Q: The target is a DUF3427 domain-containing protein from Methanogenium, possibly just one domain of it. Its sequence is: MNTSESLNLFSLYSRNDLKKLFQIEDATINNGIFKPKGHSSVWLFVTKNKTLDRTNYYDDLSDRKLTFEGQTAGRTDGMILDHEEDGNEIILFYREKRDEHPKYAFKYCGRFQYVSHSRDKPKRFDLHAMDLGVSDS

The starting design is a 67-residue minibinder: MTLEEQLEEAKELVKNNPKQKKDLDFIIRKYGEFIALYIKNGQVYEKEGFELEDSFAELKEEIKEAQ

The two are predicted to dock like this:
Amino acid sequence: MNTSESLNLFSLYSRNDLKKLFQIEDATINNGIFKPKGHSSVWLFVTKNKTLDRTNYYDDLSDRKLTFEGQTAGRTDGMILDHEEDGNEIILFYREKRDEHPKYAFKYCGRFQYVSHSRDKPKRFDLHAMDLGVSDS
Amino acid sequence: MTLEEQLEEAKELVKNNPKQKKDLDFIIRKYGEFIALYIKNGQVYEKEGFELEDSFAELKEEIKEAQ
């Protein structure tokens, strides 16, 4: 099942909303990168302006490009690197800051495709939007 | 709020909130991992800890709504 088929582009979803919609009981939904069992979809939760020091990115989705850092230990790197080979879509839940929307919700920004990565521990991933900038403004 | 303060709050919440116990236990375990990685790497705290703090804020909202 592709999660994107059940979501509305630019709608707001909190982690709690997603747990109810898809009956998620896996606590790893609390990571920034999550793959629900039974879905062919990798979920990214990205907050552009983190409250902690050492955040070194301003990501701008208006250019249809996302730069995203993986886990330091690299545990979930394969979910991004191999998503096409594994038959999985990548989908993005994005917000400018933690409390931008009520209930800490994210804006659903559609599907993304892996392009490249650099560095290690953590890797820095570059993804390109598949659904943004297409005629629906 | 520090990671240690958040850990103690999560422990208290698990006592009275069985519906969120899985997520709270996950948060407690991840704090241990973050502390170990932070000691080794010095910078992992920002990425791993931030995502966990976001999830914890959402869980506290979920608990509040269930009351």
């Amino acid at each position: 099942m592709n999660t994107s088929e059940s979501l509305n582009l630019f709608s707001l979803y909190s982690r709690n909303d997603l747990k109810k919609l898809f009956q998620i009981e896996d606590a790893t939904i609390n990571n920034g990168i999550f793959k629900p069992k039974g879905h062919s979809s990798v979920w990214l939760f990205v907050t552009k302006n983190k409250t902690l020091d050492r955040t070194n990115y301003y990501d701008d989705l208006s250019d249809r490009k996302l730069t995203f850092e993986g886990q330091t230990a690299g545990r979930t790197d394969g979910m991004i690197l191999d998503h096409e080979e594994d038959g999985n879509e990548i989908i993005l839940f994005y917000r400018e800051k933690r409390d931008e929307h009520p209930k800490y919700a994210f804006k659903y920004c559609g599907r993304f495709q892996y392009v490249s990565h650099s560095r290690d521990k953590p890797k820095r991933f570059d993804l390109h939007a598949m659904d943004l900038g297409v005629s629906d403004s | 709020m520090t990671l240690e303060e958040q850990l103690e709050e999560a422990k208290e919440l698990v006592k009275n909130n069985p519906k969120q116990k899985k997520d709270l236990d996950f948060i407690i375990r991840k704090y241990g991992e973050f502390i170990a990685l932070y000691i080794k790497n010095g910078q992992v705290y920002e990425k791993e800890g931030f995502e966990l703090e976001d999830s914890f804020a959402e869980l506290k909202e979920e608990i509040k709504e269930a009351q």

What does the site look like?

A: It combines helices, strands and loops. The target offers positive charges such as Arg15, Lys19 and Arg95, a small patch formed by Ala27, Thr28, Asn30 and Asn31, and an aromatic loop residue, Tyr104. The binder meets it with its second and third helices. Every structure and binding outcome here is computed, and none is measured. Each design is compared with the template, meaning the best design so far.

Q: Is glutamate 61 to phenylalanine a predicted upgrade?

A: Yes, an upgrade. In the binder's third helix, Glu61 rests against the target's Tyr104. Phe61 keeps that contact and adds the target's Lys103, probably because a flat ring suits both a tyrosine and a lysine's hydrocarbon stem. Elsewhere, binder Glu48 gains a hydrogen bond to target Thr72, while binder Phe50 leaves target Leu52. The template now carries Phe61.

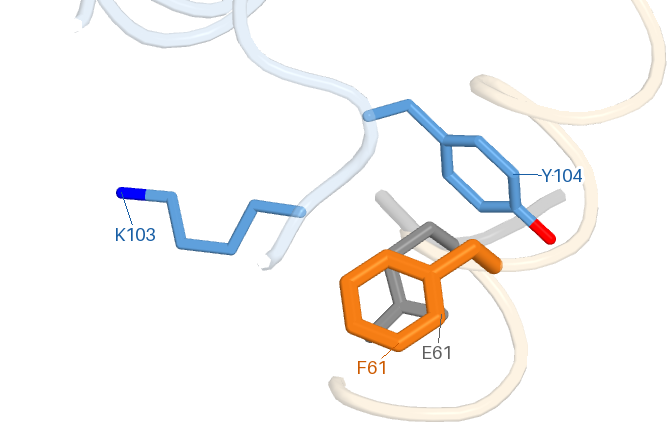
Glutamate 61 to phenylalanine beside target Lys103 and Tyr104, with the old side chain gray, the new one orange and target residues blue. Here and below, any dashes link polar atoms that lie close in one sampled model; the text goes by what most predictions agree on, which may be fewer bonds.

Q: True or false: the glutamate 62 to aspartate design would outperform the template in predicted binding.

A: False, it would underperform badly. The binder's Glu62, also in the third helix, lies against the target's Asn16. With aspartate, no reliable bound arrangement emerges. The charge is the same but the side chain is one carbon shorter, so reach may matter here.

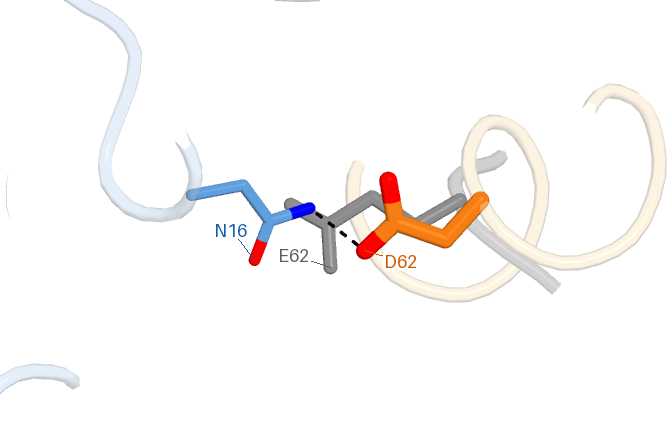
Glutamate 62 to aspartate, shown with target Asn16.

Q: What happens to predicted binding if we go with isoleucine 27 to leucine?

A: It gets much weaker. Ile27, in the binder's second helix, has no lasting contact with the target, yet the leucine design cannot be placed with confidence. The contacts don't explain this. Moving the side chain's branch point might disturb the binder's own packing.

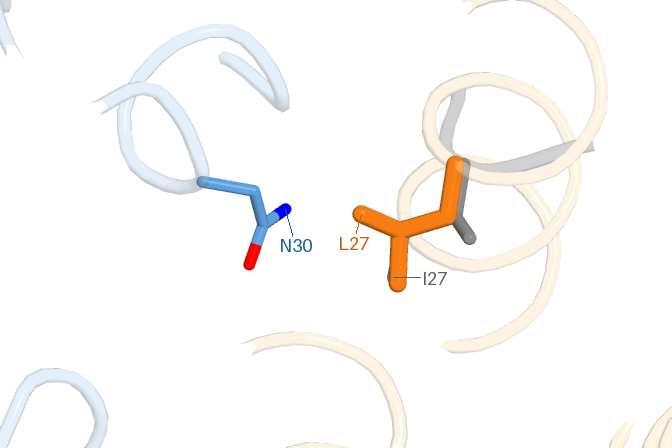
Isoleucine 27 to leucine, shown with target Asn30.

Q: Is the leucine 59 to isoleucine design a predicted improvement over the template?

A: No, it's a big step backward. The binder's Leu59 only grazes the target's Lys19 and Asn30, and with isoleucine the position of the whole binder becomes uncertain. Such light contacts hardly account for that. Isoleucine branches close to the backbone and may fit the third helix less comfortably.

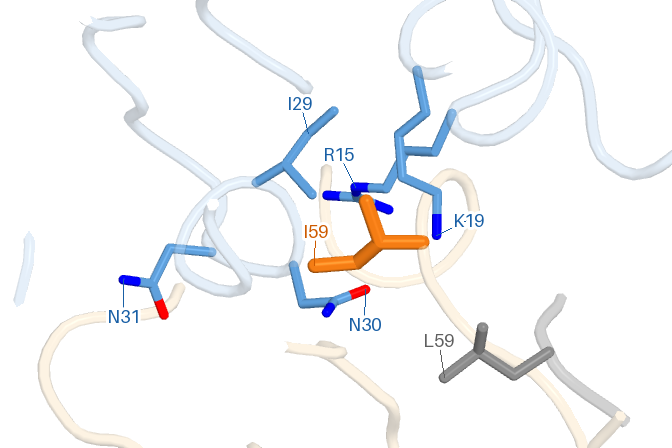
Leucine 59 to isoleucine, overlaid on the earlier design's pose near target Arg15, Lys19 and Asn30.

Q: Would you expect glutamate 62 to lysine to loosen the binder's hold?

A: Yes, the predicted hold loosens sharply. Glutamate's contact with the target's Asn16 gives way to a design with no dependable docking. Lysine has length, but it brings positive charge toward an already positive surface. Together with the aspartate result, this suggests that binder position 62 needs both reach and negative charge.

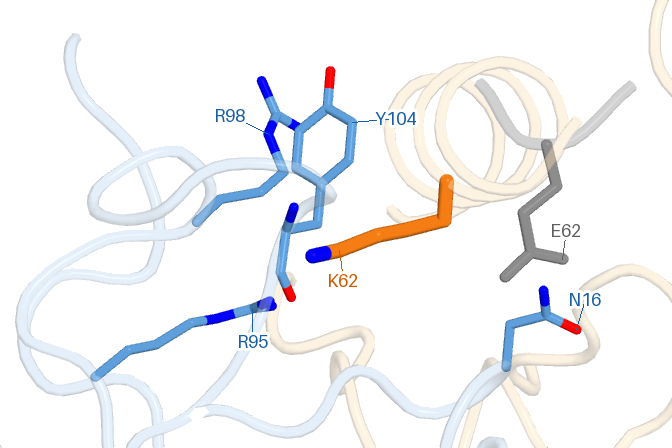
Glutamate 62 to lysine, overlaid on the earlier design's pose with target Asn16, Arg95, Arg98 and Tyr104.

Q: Does lysine 30 to serine come out as an upgrade in the predictions?

A: No, more of a sidegrade. Lys30, in the binder's second helix, sits near the like charge of target Arg75, whereas serine makes no consistent target contact. Binder Tyr45 picks up target Thr72 and binder Glu62 forms a salt bridge with target Lys19, but binder Glu53 loses its bridge to target Arg98. The gains and loss may cancel, and the template keeps Lys30.

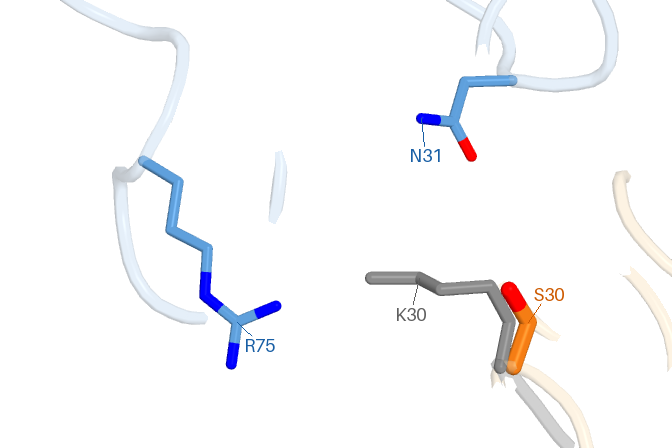
Lysine 30 to serine, shown with target Asn31 and Arg75.

Q: True or false: glutamate 58 to phenylalanine would beat the template in modelled binding.

A: False, it would fall far behind. From the third helix, the binder's Glu58 forms salt bridges with the target's Arg15 and Arg95 and leans on its Tyr104. The phenylalanine design finds no convincing pose. A ring might suit the tyrosine, but it cannot balance the two arginines' charge, which is the likely trouble.

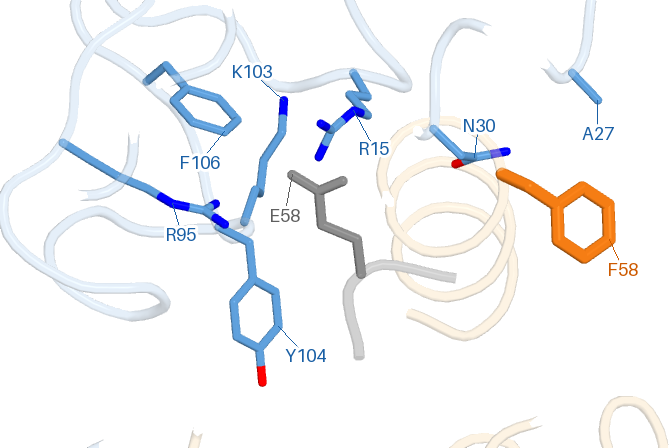
Phenylalanine in place of glutamate 58, overlaid on the earlier design's pose among target Arg15, Arg95, Tyr104 and Phe106.

Q: What does phenylalanine 50 to glycine do to predicted binding?

A: It weakens it greatly. The binder's Phe50 lies along the target's Lys50 and Arg54, and with glycine the complex is no longer confidently modelled. Glycine removes the side chain and also makes a helix more flexible. This design alone cannot separate those effects.

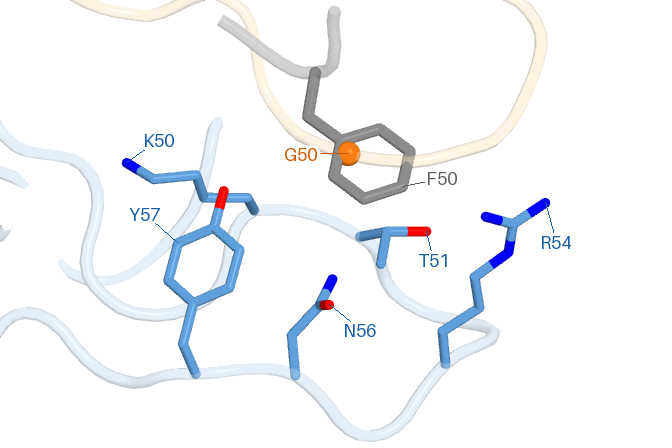
Phenylalanine 50 to glycine, overlaid on the earlier design's pose near target Lys50, Arg54 and Tyr57.

Q: Is phenylalanine 50 to lysine expected to improve on the template?

A: Yes, an improvement in predicted binding. The ring's contacts with target Lys50 and Arg54 disappear, and the binder's new lysine merely brushes target Asn49 and Thr51. Binder Tyr45 gains target Thr72, and binder Glu62 bridges to target Lys19. Meanwhile, binder Phe26 leaves target Asn31 and binder Glu53 loses its bridge to target Arg98.

The serine 30 design shows much the same shifts without benefit, so they don't fully explain the gain. The ring is evidently dispensable, which makes helix flexibility the likelier problem with glycine, since lysine is a good helix former. Lys50 joins Phe61 in the template.

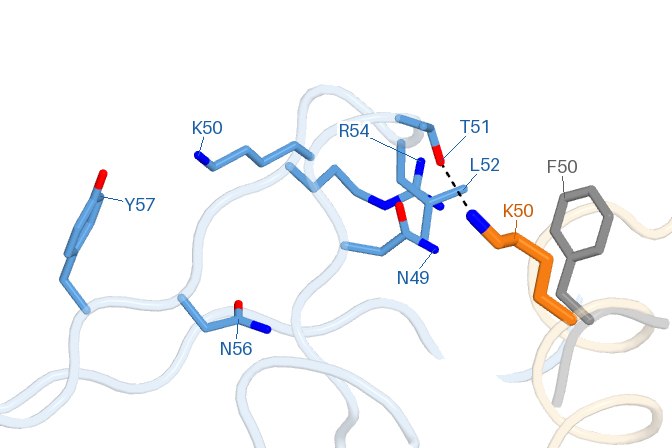
Phenylalanine 50 to lysine, shown with target Asn49, Lys50, Thr51 and Arg54.

Q: On this template, would you expect isoleucine 27 to leucine to loosen the hold?

A: Yes, the modelled hold loosens drastically. As before, the binder's Ile27 has no regular partner on the target, and leucine leaves the binding mode unresolved. The same result on two templates hints at a structural role inside the binder, though the contacts reveal no cause.

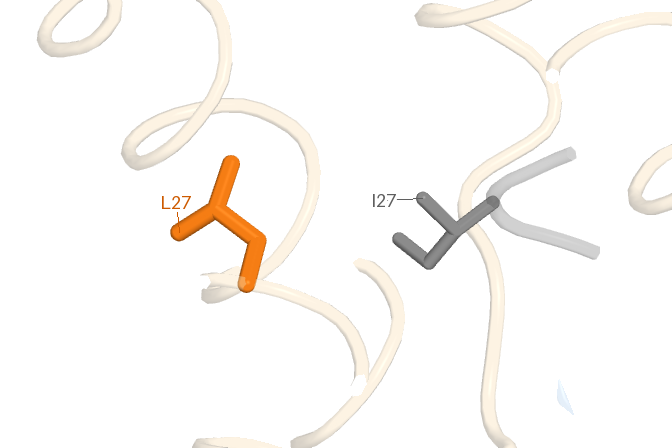
Isoleucine 27 to leucine, overlaid on the earlier design's pose, with no target residue close enough to draw.

Q: Is tyrosine 45 to serine an upgrade for predicted binding?

A: No, a large downgrade. Tyr45, in the loop before the binder's third helix, rests on the target's Thr72. The serine design has no trustworthy pose. Serine keeps a hydroxyl but lacks the ring, so bulk seems to be what counts, either against the target or in supporting the loop.

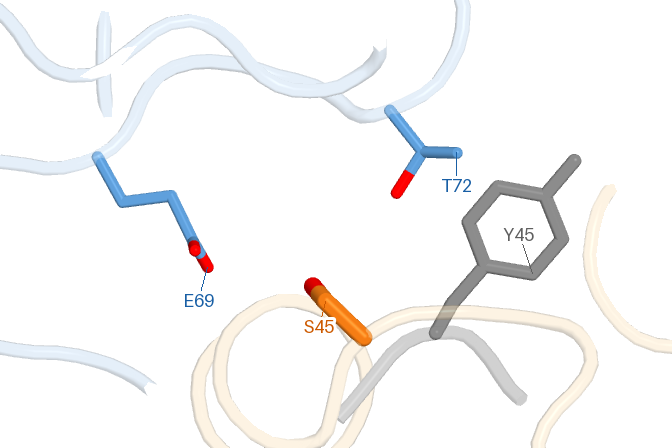
Tyrosine 45 to serine, shown with target Glu69 and Thr72.

Q: True or false: aspartate 23 to alanine would outdo the template in computed binding.

A: False, it would do far worse. In the second helix, the binder's Asp23 makes a salt bridge with the target's Lys19 and a hydrogen bond to its Asn30. Alanine's methyl group can make neither, which probably explains why this design settles into no credible complex.

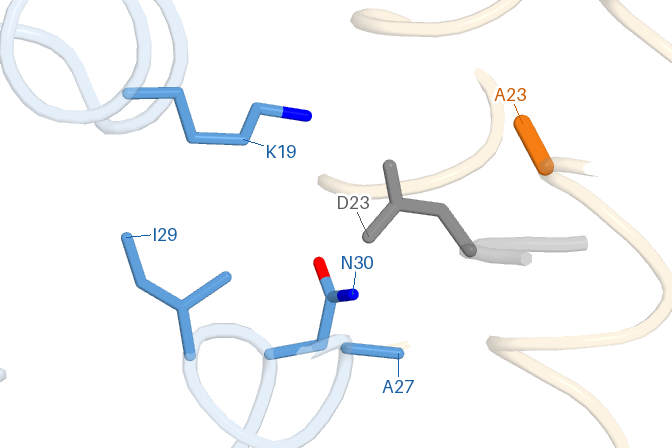
Aspartate 23 to alanine, overlaid on the earlier design's pose near target Lys19 and Asn30.

Q: What happens in the predictions if we go with glutamate 58 to threonine?

A: Binding gets much weaker. The binder's Thr58 still touches the target's Tyr104, but the salt bridges to its Arg15 and Arg95 are gone. Binder Glu62 also loses its bridge to target Lys19, and binder Lys50 settles against target Asn49. With both a large nonpolar residue and a small polar one faring poorly, the missing charge looks like the common cause.

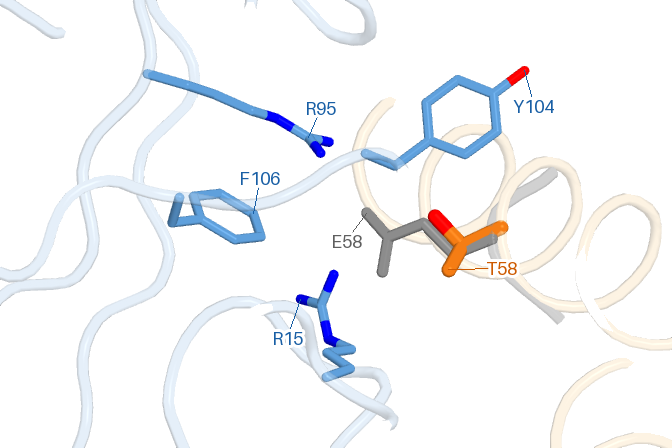
Glutamate 58 to threonine, shown with target Arg15, Arg95, Tyr104 and Phe106.

Q: Is the glycine 49 to leucine design an improvement over the template for predicted binding?

A: Yes, an improvement. Neither residue holds a contact with the target from this spot in the third helix, so the effect appears indirect. Leucine may steady the helix and position its neighbours. Binder Glu46 gains a hydrogen bond to target Asn56, and binder Phe26 regains target Asn31. Binder Lys22 trades its salt bridge with target Glu25 for a hydrogen bond to that residue's backbone. Leu49 goes into the template.

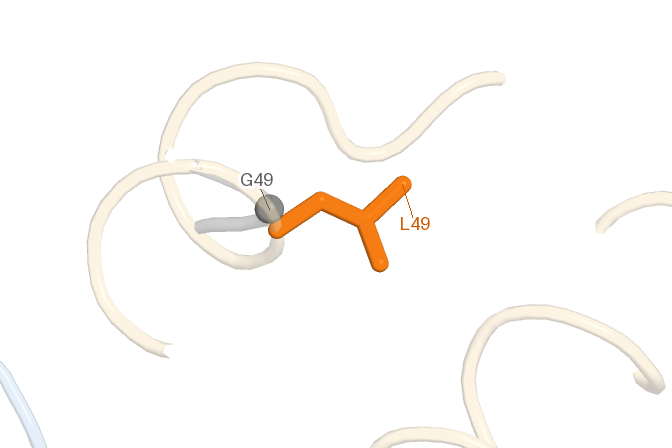
Glycine 49 to leucine, with no target residue near enough to draw.

Q: Would you expect phenylalanine 26 to arginine to loosen the binder's grip?

A: Yes, the predicted grip loosens a great deal. From the second helix, the binder's Phe26 covers the target's Ala27, Thr28, Asn30 and Asn31. Arginine forms hydrogen bonds to Asn31 and the backbone of Ala27, but lies snugly against only Ala27. Binder Glu46 gains contact with target Thr55, while binder Ser55 loses its hydrogen bond to target Arg15. The new bonds apparently cannot replace the ring's broad coverage.

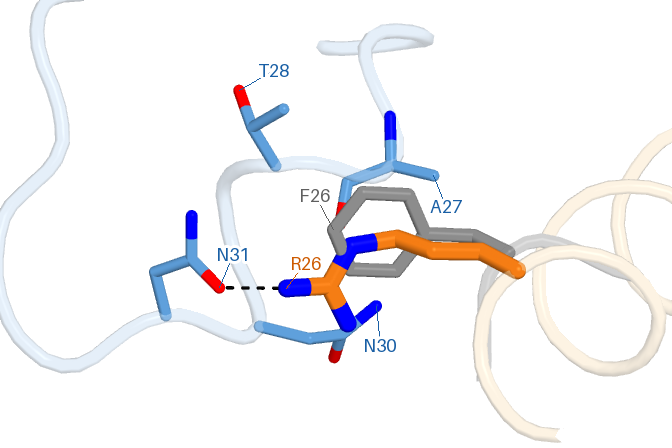
Phenylalanine 26 to arginine, shown with target Ala27, Thr28, Asn30 and Asn31.

Q: Is phenylalanine 26 to asparagine a predicted upgrade?

A: No, a steep downgrade. The ring's contacts across that target patch give way to an uncertain pose. Asparagine could in principle hydrogen-bond with the target's asparagines, but it is probably too small and polar to cover the surface.

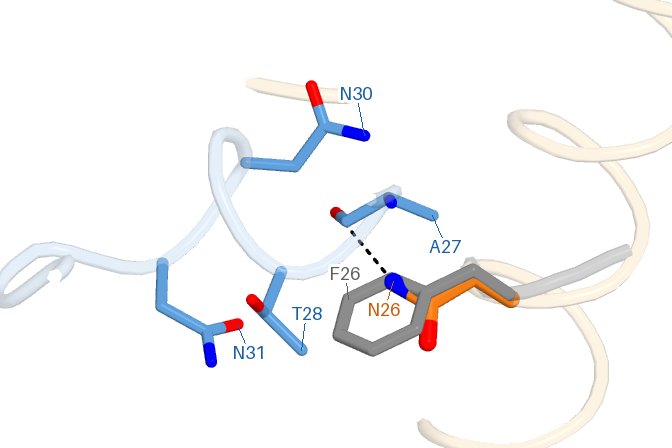
Asparagine in place of phenylalanine 26, shown with target Ala27, Thr28, Asn30 and Asn31.

Q: True or false: phenylalanine 26 to leucine would outperform the template in the predictions.

A: False, it would underperform, though less severely than arginine or asparagine. The binder's Leu26 keeps the target's Ala27 and Thr28 but misses Asn30 and Asn31. Hydrogen bonds also vanish from binder Glu51 to the backbone of target Gly32, and from binder Ser55 to target Arg15. Nonpolar character seems to help, but only the ring spans the patch.

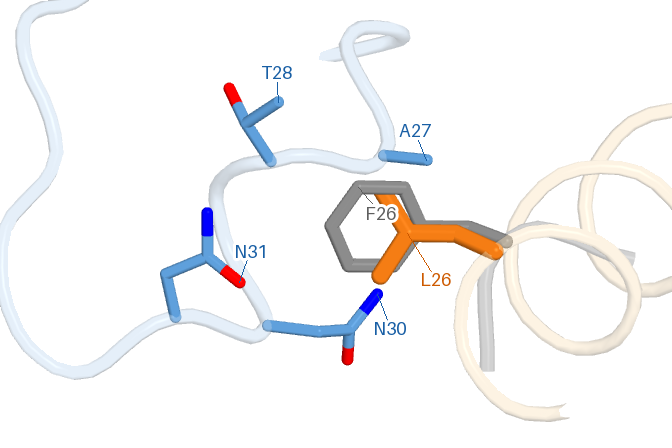
Phenylalanine 26 to leucine, shown with target Ala27, Thr28, Asn30 and Asn31.

Q: Which design is best overall?

A: The one combining glycine 49 to leucine, phenylalanine 50 to lysine and glutamate 61 to phenylalanine. It is predicted to bind far better than the start, with a confidently modelled interface. Its sequence is: MTLEEQLEEAKELVKNNPKQKKDLDFIIRKYGEFIALYIKNGQVYEKELKELEDSFAELKFEIKEAQ

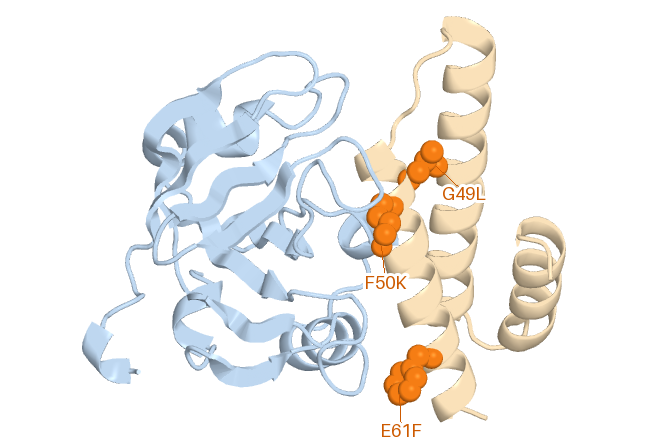
The final complex, with the target pale blue, the binder pale orange and side chains that differ from the start as orange spheres.

Q: What does this target want from a binder?

A: The predictions favor acidic side chains facing its positive charges: binder Glu58 between target Arg15 and Arg95, binder Asp23 at target Lys19 and Asn30, and binder Glu62 reaching target Asn16 and Lys19. They also favor rings in three places: binder Phe26 over the target's Ala27 to Asn31 patch, binder Tyr45 on target Thr72, and binder Phe61 against target Lys103 and Tyr104.

In the final model, binder Glu46, Lys47, Glu48, Glu51, Asp54 and Ser55 add polar links, though no edit tests them. Helix-forming residues are favored at binder positions 49 and 50, even with little direct contact.

The predictions argue against removing the charge at binder positions 23 or 58, shortening the side chain or reversing its charge at 62, giving up the rings at 26 or 45, and putting glycine at 50. They also favor leaving the binder's Ile27 and Leu59 alone, since even swapping one isomer for the other is costly there.